# Side-chain swaps in a minibinder against a CopG family protein

A methionine on a target helix, surrounded by three phenylalanines and a leucine of the starting binder, marked the centre of the site. The target was a CopG family ribbon-helix-helix protein from Hyphomicrobiales, and the binder was a 65-residue minibinder. All structures and outcomes were computed; no affinity was measured.

Target sequence: MTGKKPALGTSRVAAEHRIATMRQMAHIAHDAGQGLSGTEIAEQRALSIWHVRRTLRAAGLSCAGSENDRHVPLRLPRDLYDDVVVIADRRDLTIDRLIVRALESFVDREAEQTARGAA

Starting binder: EEFFEKFSKRDLQKFISVMGKIFKRGSSSKSSEENLERKIKIARRYLKGNEDLYEFLVEILKELN

The predicted pose of the binder on its target:
């Protein structure tokens, strides 16, 4: 077996690998929907935590990093990101903490508005 | 010409997107059969016209159920 000869075997192996990867991705997504943490999924399926997290991120899903947390990927416009960095530094917060607090405040206001409107 | 990829990169991206729709909310208050039927309906809707990918995902959904 020499040279460029193994195109058949290589192509078949690549196709089988892709199919196995797709099946594995669906199993990872299922486990996350069942409430397993990324660590639990990785351990149960003998996968790296990096692979589990990459798979879920690609599907737009998150696993429980802590029991109740959800990981939501965000893409921020550059101007907004720059403003967030300045505010976070001023308040001595990490960027993710600032974002969470802003969203908690928004959700509280929405809940209050809905309760008032229910009348 | 040897065609060796059962599923293209485009098929993979579509598969991932549909998985995200199926597993986004893990409500299990309904019966196992009702949940499976719901997931299959979603797969049919978004994989219309790609029967091989649809059948592959349905097989997996049944295994997971």
């Amino acid at each position: 077996m020499t040279g460029k000869k193994p195109a058949l075997g290589t192509s078949r192996v690549a196709a089988e690998h892709r199919i196995a990867t797709m099946r594995q991705m669906a199993h990872i997504a299922h486990d996350a929907g069942q409430g397993l943490s990324g660590t639990e999924i990785a351990e149960q399926r003998a996968l790296s935590i990096w692979h589990v997290r990459r798979t879920l991120r690609a599907a737009g899903l998150s696993c429980a990093g802590s029991e109740n947390d959800r990981h939501v990927p965000l893409r921020l416009p550059r101007d907004l990101y720059d403003d967030v960095v300045v505010i976070a530094d001023r308040r001595d917060l990490t960027i993710d903490r600032l974002i969470v607090r802003a969203l908690e405040s928004f959700v509280d206001r929405e809940a209050e508005q809905t309760a008032r409107g229910a009348a | 010409e040897e065609f060796f990829e059962k599923f293209s990169k485009r098929d993979l991206q579509k598969f991932i997107s549909v998985m995200g729709k199926i597993f986004k909310r893990g409500s299990s208050s309904k019966s196992s059969e009702e949940n499976l039927e719901r997931k299959i309906k979603i797969a049919r809707r978004y994989l219309k016209g790609n029967e091989d990918l649809y059948e592959f995902l349905v097989e997996i959904l049944k295994e997971l159920n």

That methionine, Met22, lay against binder Phe7 in the N-terminal loop, Leu12 and Phe15 in helix 1, and Phe56 in helix 3. Each variant was made from, and compared with, the baseline, meaning the best design so far.

## Helix 1 and the N-terminal loop

Swapping binder Leu12 to Gln and Lys30 to Leu improved the modelled interface. In a shifted pose, Gln12 still lay against target Met22, while also reaching Met25 and hydrogen bonding to Arg18. Loop position 30 had no lasting contact either way. An amide may suit this border between nonpolar and charged surface, though neither swap was tested alone. Both entered the baseline.

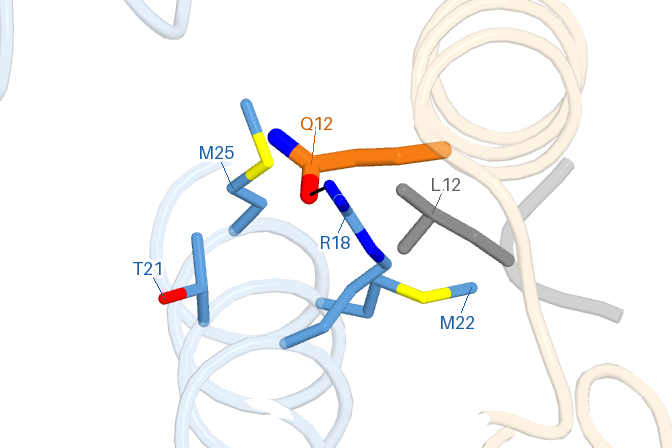
Leu12 to Gln beside target Arg18, Met22 and Met25, with the old side chain gray, the new one orange and target residues blue. The close-ups each come from a single predicted structure, whose polar contacts are dashed; the text goes by what most predictions agree on, which may be fewer bonds.

Binder Ile16 to His with Lys24 to Ile, both in helix 1, was predicted to be damaging. His16 stayed against target Met25, Ala58 and Ala59, but exchanged packing on Thr55 for a hydrogen bond to its backbone. Position 24 nearly lost target Leu61. This largely nonpolar patch may prefer isoleucine to a polar ring.

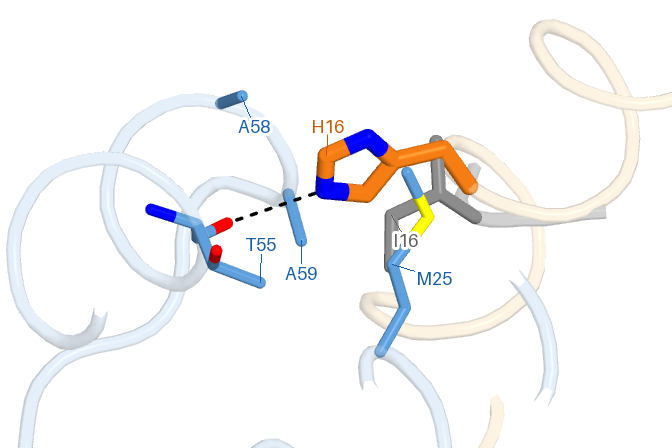
Ile16 to His among target Met25, Thr55, Ala58 and Ala59.

Changing binder Glu2 to Pro and Phe3 to Pro left the modelled interface about level. Phe3 had rested on target Ser11, whereas neither proline made a lasting contact, suggesting that this loop contact mattered little.

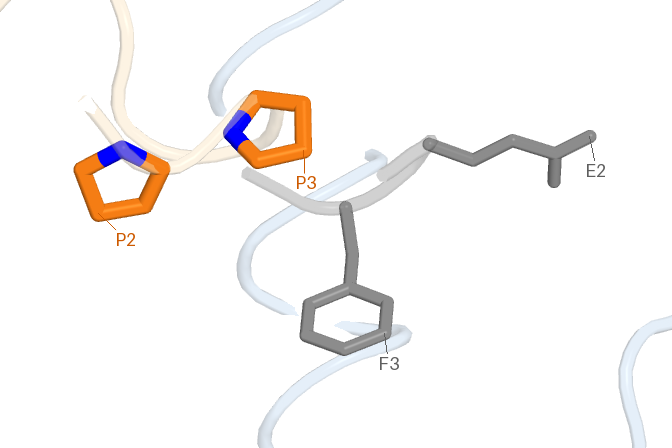
Glu2 to Pro and Phe3 to Pro, with the old binder overlaid on the new pose.

Binder Glu5 to Asp with Gln12 to Lys was expected to reduce affinity. Asp5 preserved the loop's salt bridge to target Arg18, but Lys12 lost target Arg18 and Met22, keeping only Met25. A positive side chain is plausibly a poor substitute for an amide beside arginine.

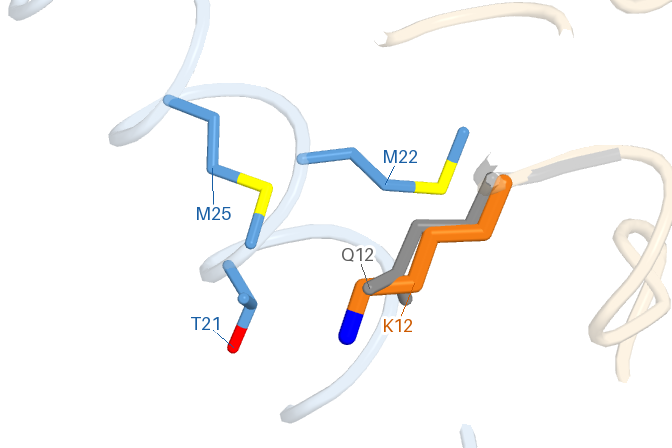
Gln12 to Lys near target Thr21, Met22 and Met25.

## The flanks of the target helix

With binder Ser8 to Ala and Leu64 to Glu, the modelled interface deteriorated sharply. Loop position 8 still only grazed target Arg18. In helix 3, Leu64 had covered target His27 and His30; Glu64 kept His30 and hydrogen bonded to His27. Binder Glu5 and Gln12 also lost their bonds to target Arg18, so the cost may have arisen on either flank.

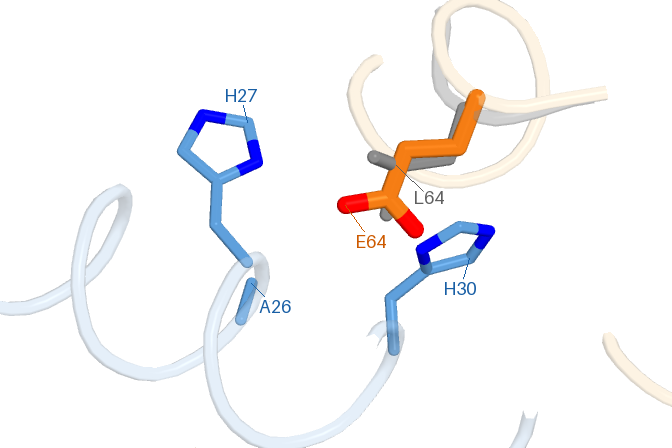
Leu64 to Glu beside target Ala26, His27 and His30.

Binder Phe3 to Glu and Met19 to Gln were predicted to be tolerated. Glu3 drew away from target Ser11, while Gln19 in helix 1 kept target Ala26 and added Ala29. The shifted pose gave up packing on target Thr55 and Leu61, so gains and losses may have balanced.

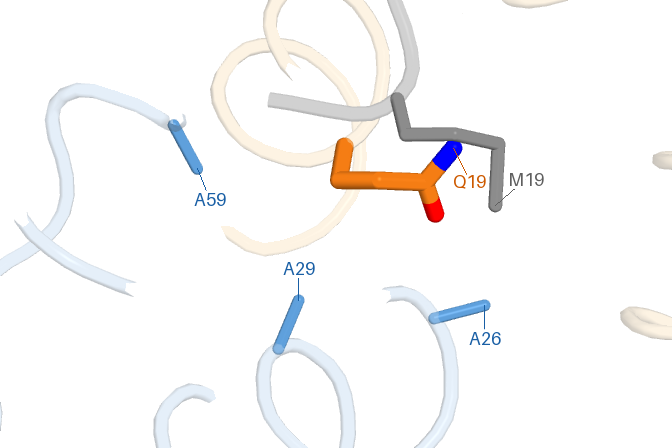
Met19 to Gln near target Ala26, Ala29 and Ala59.

Lower affinity was expected from binder Glu2 to Asp, Glu5 to Met, Phe7 to Tyr and Leu64 to Asp together. Asp2 scarcely reached target Leu8, and Tyr7 reproduced the contacts of Phe7. Met5 traded the salt bridge with target Arg18 for packing on Ala14 and Ala15, while Asp64 lost target His27. Either loss could have contributed.

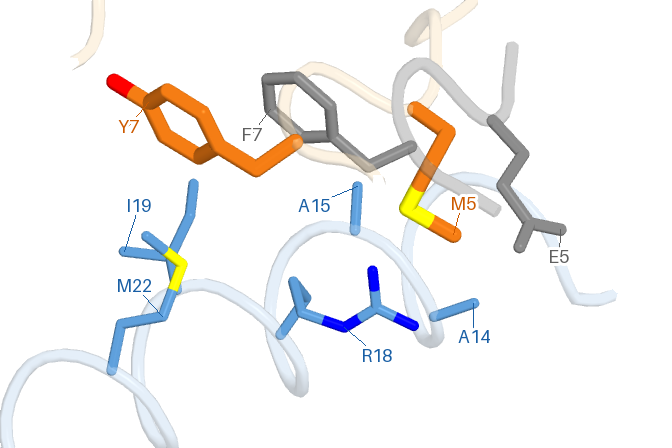
Phe7 to Tyr and Glu5 to Met along target Ala14, Ala15, Arg18, Ile19 and Met22.

Binder Lys9 to Asp with Ile60 to Val was predicted to be advantageous. Lys9, in helix 1, had only brushed target Arg18; Asp9 formed a salt bridge with it, taking over from binder Glu5. In helix 3, the smaller Val60 eased off target Ala26, which binder Leu64 now reached, and binder Glu59 paired with target Arg23. Better charge matching offered a plausible explanation. Both swaps were carried forward.

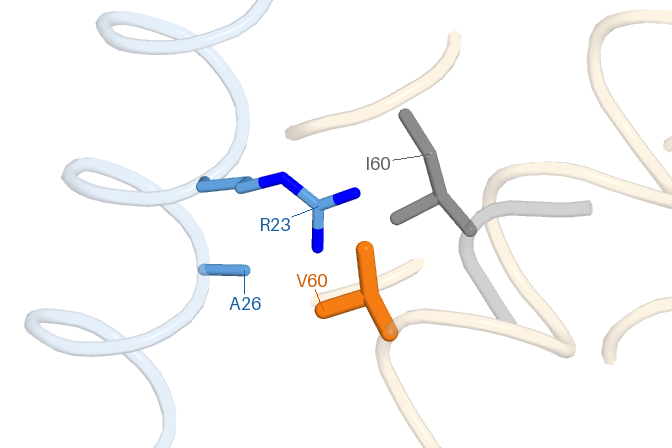
Ile60 to Val beside target Arg23 and Ala26.

## The end of helix 1 and the binder loops

Binder Gly20 to Leu with Ser27 to Thr was expected to reduce affinity greatly. Leu20 pressed on target Ala59, which glycine had hardly touched, and Thr27 lost a faint contact with target Arg101. The pose moved, and binder Gln12, Ile16 and Lys24 each lost some packing, suggesting that the added bulk displaced helix 1.

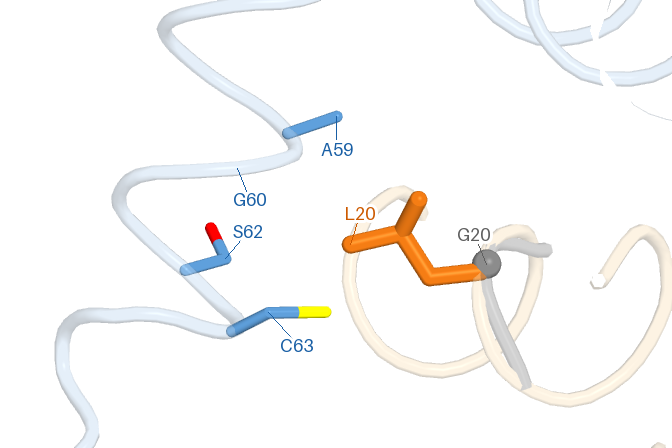
Gly20 to Leu near target Ala59, Gly60, Ser62 and Cys63.

The modelled interface held steady after binder Lys21 to Glu and Phe23 to Tyr. Position 21 remained marginal. Tyr23 kept target Ala29 and His30 and added Gly33 and Leu61, but losses elsewhere, including a salt bridge from binder Arg25 to target Asp108, may have offset this.

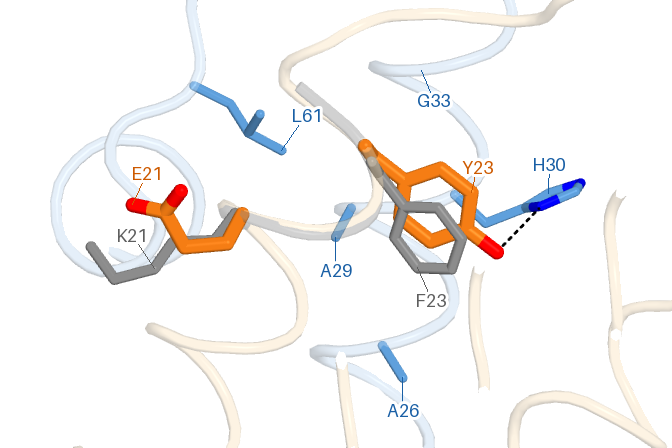
Phe23 to Tyr and Lys21 to Glu, with target Ala29, His30, Gly33 and Leu61.

Swapping binder Phe7 to Gln and Gly26 to Leu was predicted to be severely damaging. Phe7 had packed against target Met22 and made a backbone hydrogen bond with Arg18; Gln7 did neither. Leu26 settled on target Gly33, previously only grazed. Removing the ring probably loosened the N-terminal loop, although the glycine swap could also have mattered.

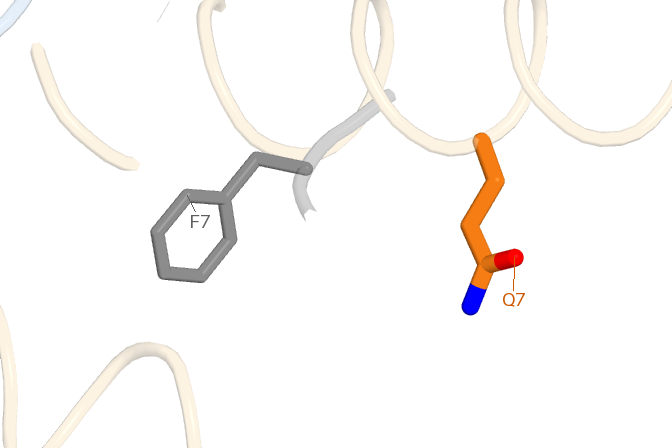
Phe7 to Gln, with the old binder overlaid on the new pose.

## Both binder helices and the N-terminal loop

The modelled interface deteriorated with binder Phe4 to Asp, Ser8 to Asn, Glu63 to Arg and Leu64 to Tyr. The two loop positions had little contact before or after. Tyr64 gained hydrogen bonds to target His27 but left Ala26. Arg63 placed a positive charge beside target Arg23 where a salt bridge had been, making repulsion a likely contributor.

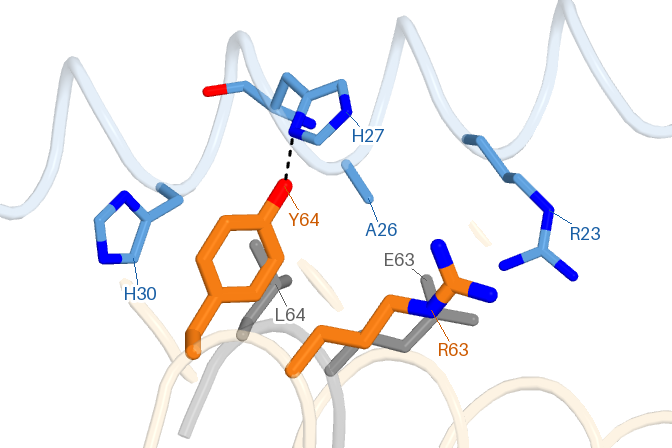
Leu64 to Tyr and Glu63 to Arg along target Arg23, Ala26, His27 and His30.

A large reduction in affinity was expected from binder Phe7 to Tyr with Phe56 to Val. Tyr7 retained and extended the old contacts. Phe56 had spanned target Ile19, Met22 and Arg23, whereas Val56 held none of them, presumably being too short.

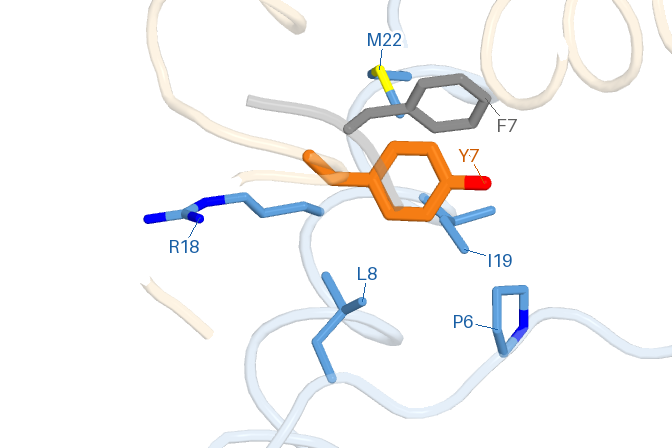
Phe7 to Tyr near target Arg18, Ile19 and Met22.

Binder Phe4 to Tyr with Gly20 to Asp was predicted to be damaging. Either ring at position 4 merely skimmed target Ala15. Asp20 met target Gly60 and Leu61, but the pose shifted, separating binder Ile16 from target Thr55 and Ala58. As with leucine, a side chain at position 20 appeared to unseat helix 1.

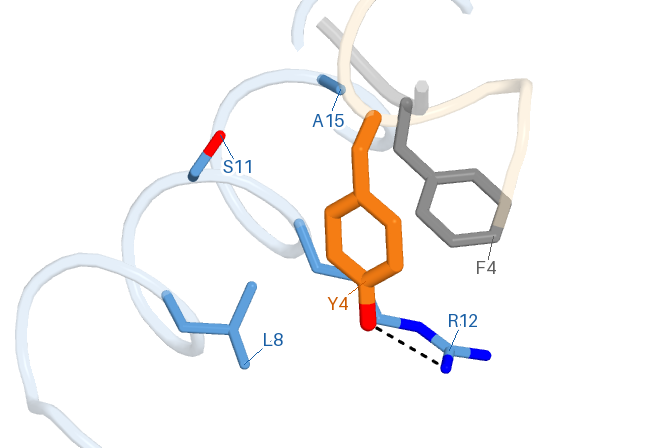
Phe4 to Tyr near target Leu8, Ser11, Arg12 and Ala15.

Together, binder Glu1 to Ser, Phe4 to Tyr, Glu5 to Tyr and Leu64 to Ile were expected to enhance affinity. Position 1 stayed free, and Ile64 kept leucine's contacts with target Ala26, His27 and His30. Tyr4 now lay on target Arg12 and Ala15, and Tyr5, replacing a glutamate with no remaining partner, reached target Ile19. Broader aromatic packing may explain the gain. All four swaps joined the baseline.

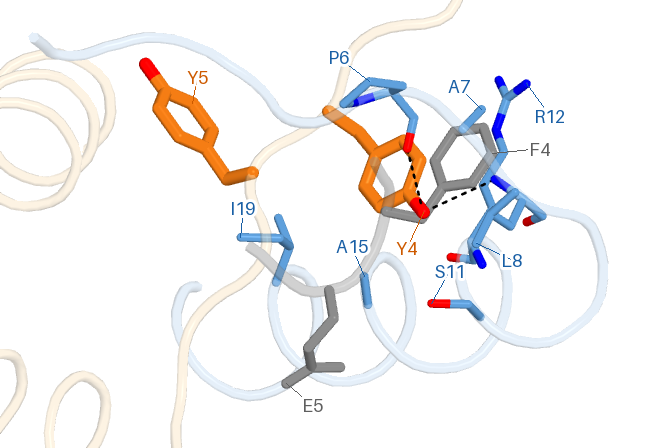
Phe4 to Tyr and Glu5 to Tyr near target Arg12, Ala15 and Ile19.

After binder Phe7 to Met and Phe56 to Leu, the modelled interface deteriorated. Met7 kept the backbone hydrogen bond to target Arg18 but left Ile19 and Met22, and Leu56 no longer reached target Arg23. Nonpolar character alone seemed insufficient to replace this pair of rings.

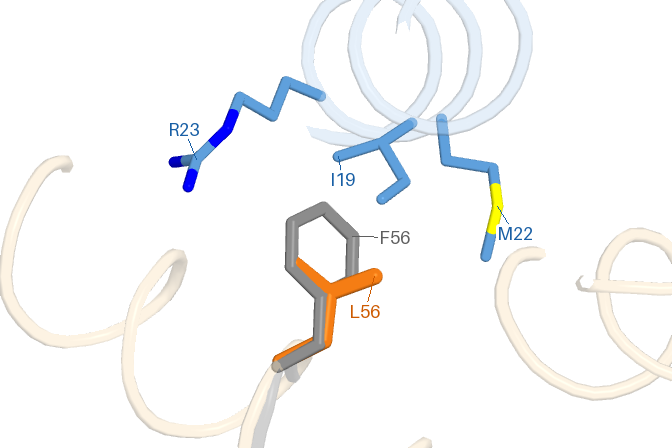
Phe56 to Leu beside target Ile19, Met22 and Arg23.

Binder Lys24 to Ile with Glu63 to Thr was predicted to be tolerated, and the baseline stayed unchanged. Ile24 kept target Leu61 and added Arg101, while Thr63 gave up the salt bridge to target Arg23. Binder Glu59, which also paired with that arginine, may have cushioned the loss.

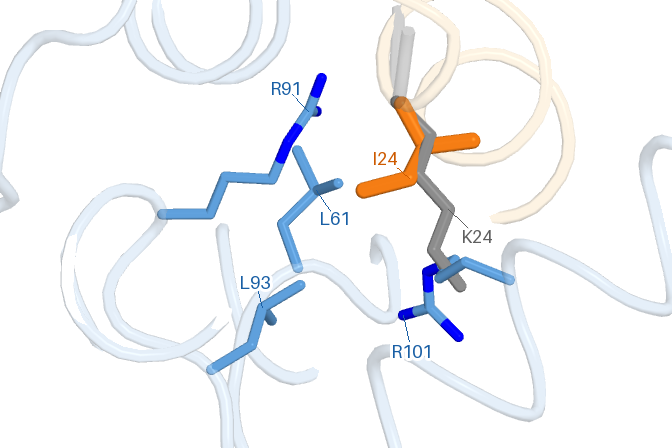
Lys24 to Ile near target Leu61 and Arg101.

## The whole interface

The best design carried binder Ser1, Tyr4, Tyr5, Asp9, Gln12, Leu30, Val60 and Ile64. Its interface was confidently modelled and greatly improved over the start.

Final binder: SEFYYKFSDRDQQKFISVMGKIFKRGSSSLSSEENLERKIKIARRYLKGNEDLYEFLVEVLKEIN

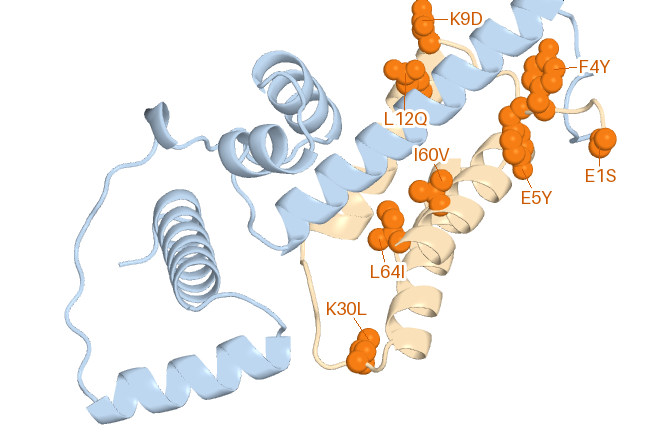
The final complex, with the target pale blue, the binder pale orange and side chains that differ from the start as orange spheres.

Because swaps came in groups, preferences at single positions remained inferences. The predictions favored phenylalanines at binder positions 7 and 56 over target Ile19 and Met22, alongside the untested binder Phe15. They also favored branched nonpolar side chains at position 16, against target Met25, Ala58 and Ala59, and at position 64, against target His27 and His30. Around this core, they favored binder Asp9 and Gln12 at target Arg18, an acidic partner for target Arg23, and tyrosines at binder positions 4 and 5.

The predictions argued against replacing binder Gly20, removing the rings at 7 or 56, placing histidine at 16 or an acid at 64, and bringing positive charge toward the target's arginines from positions 12 or 63.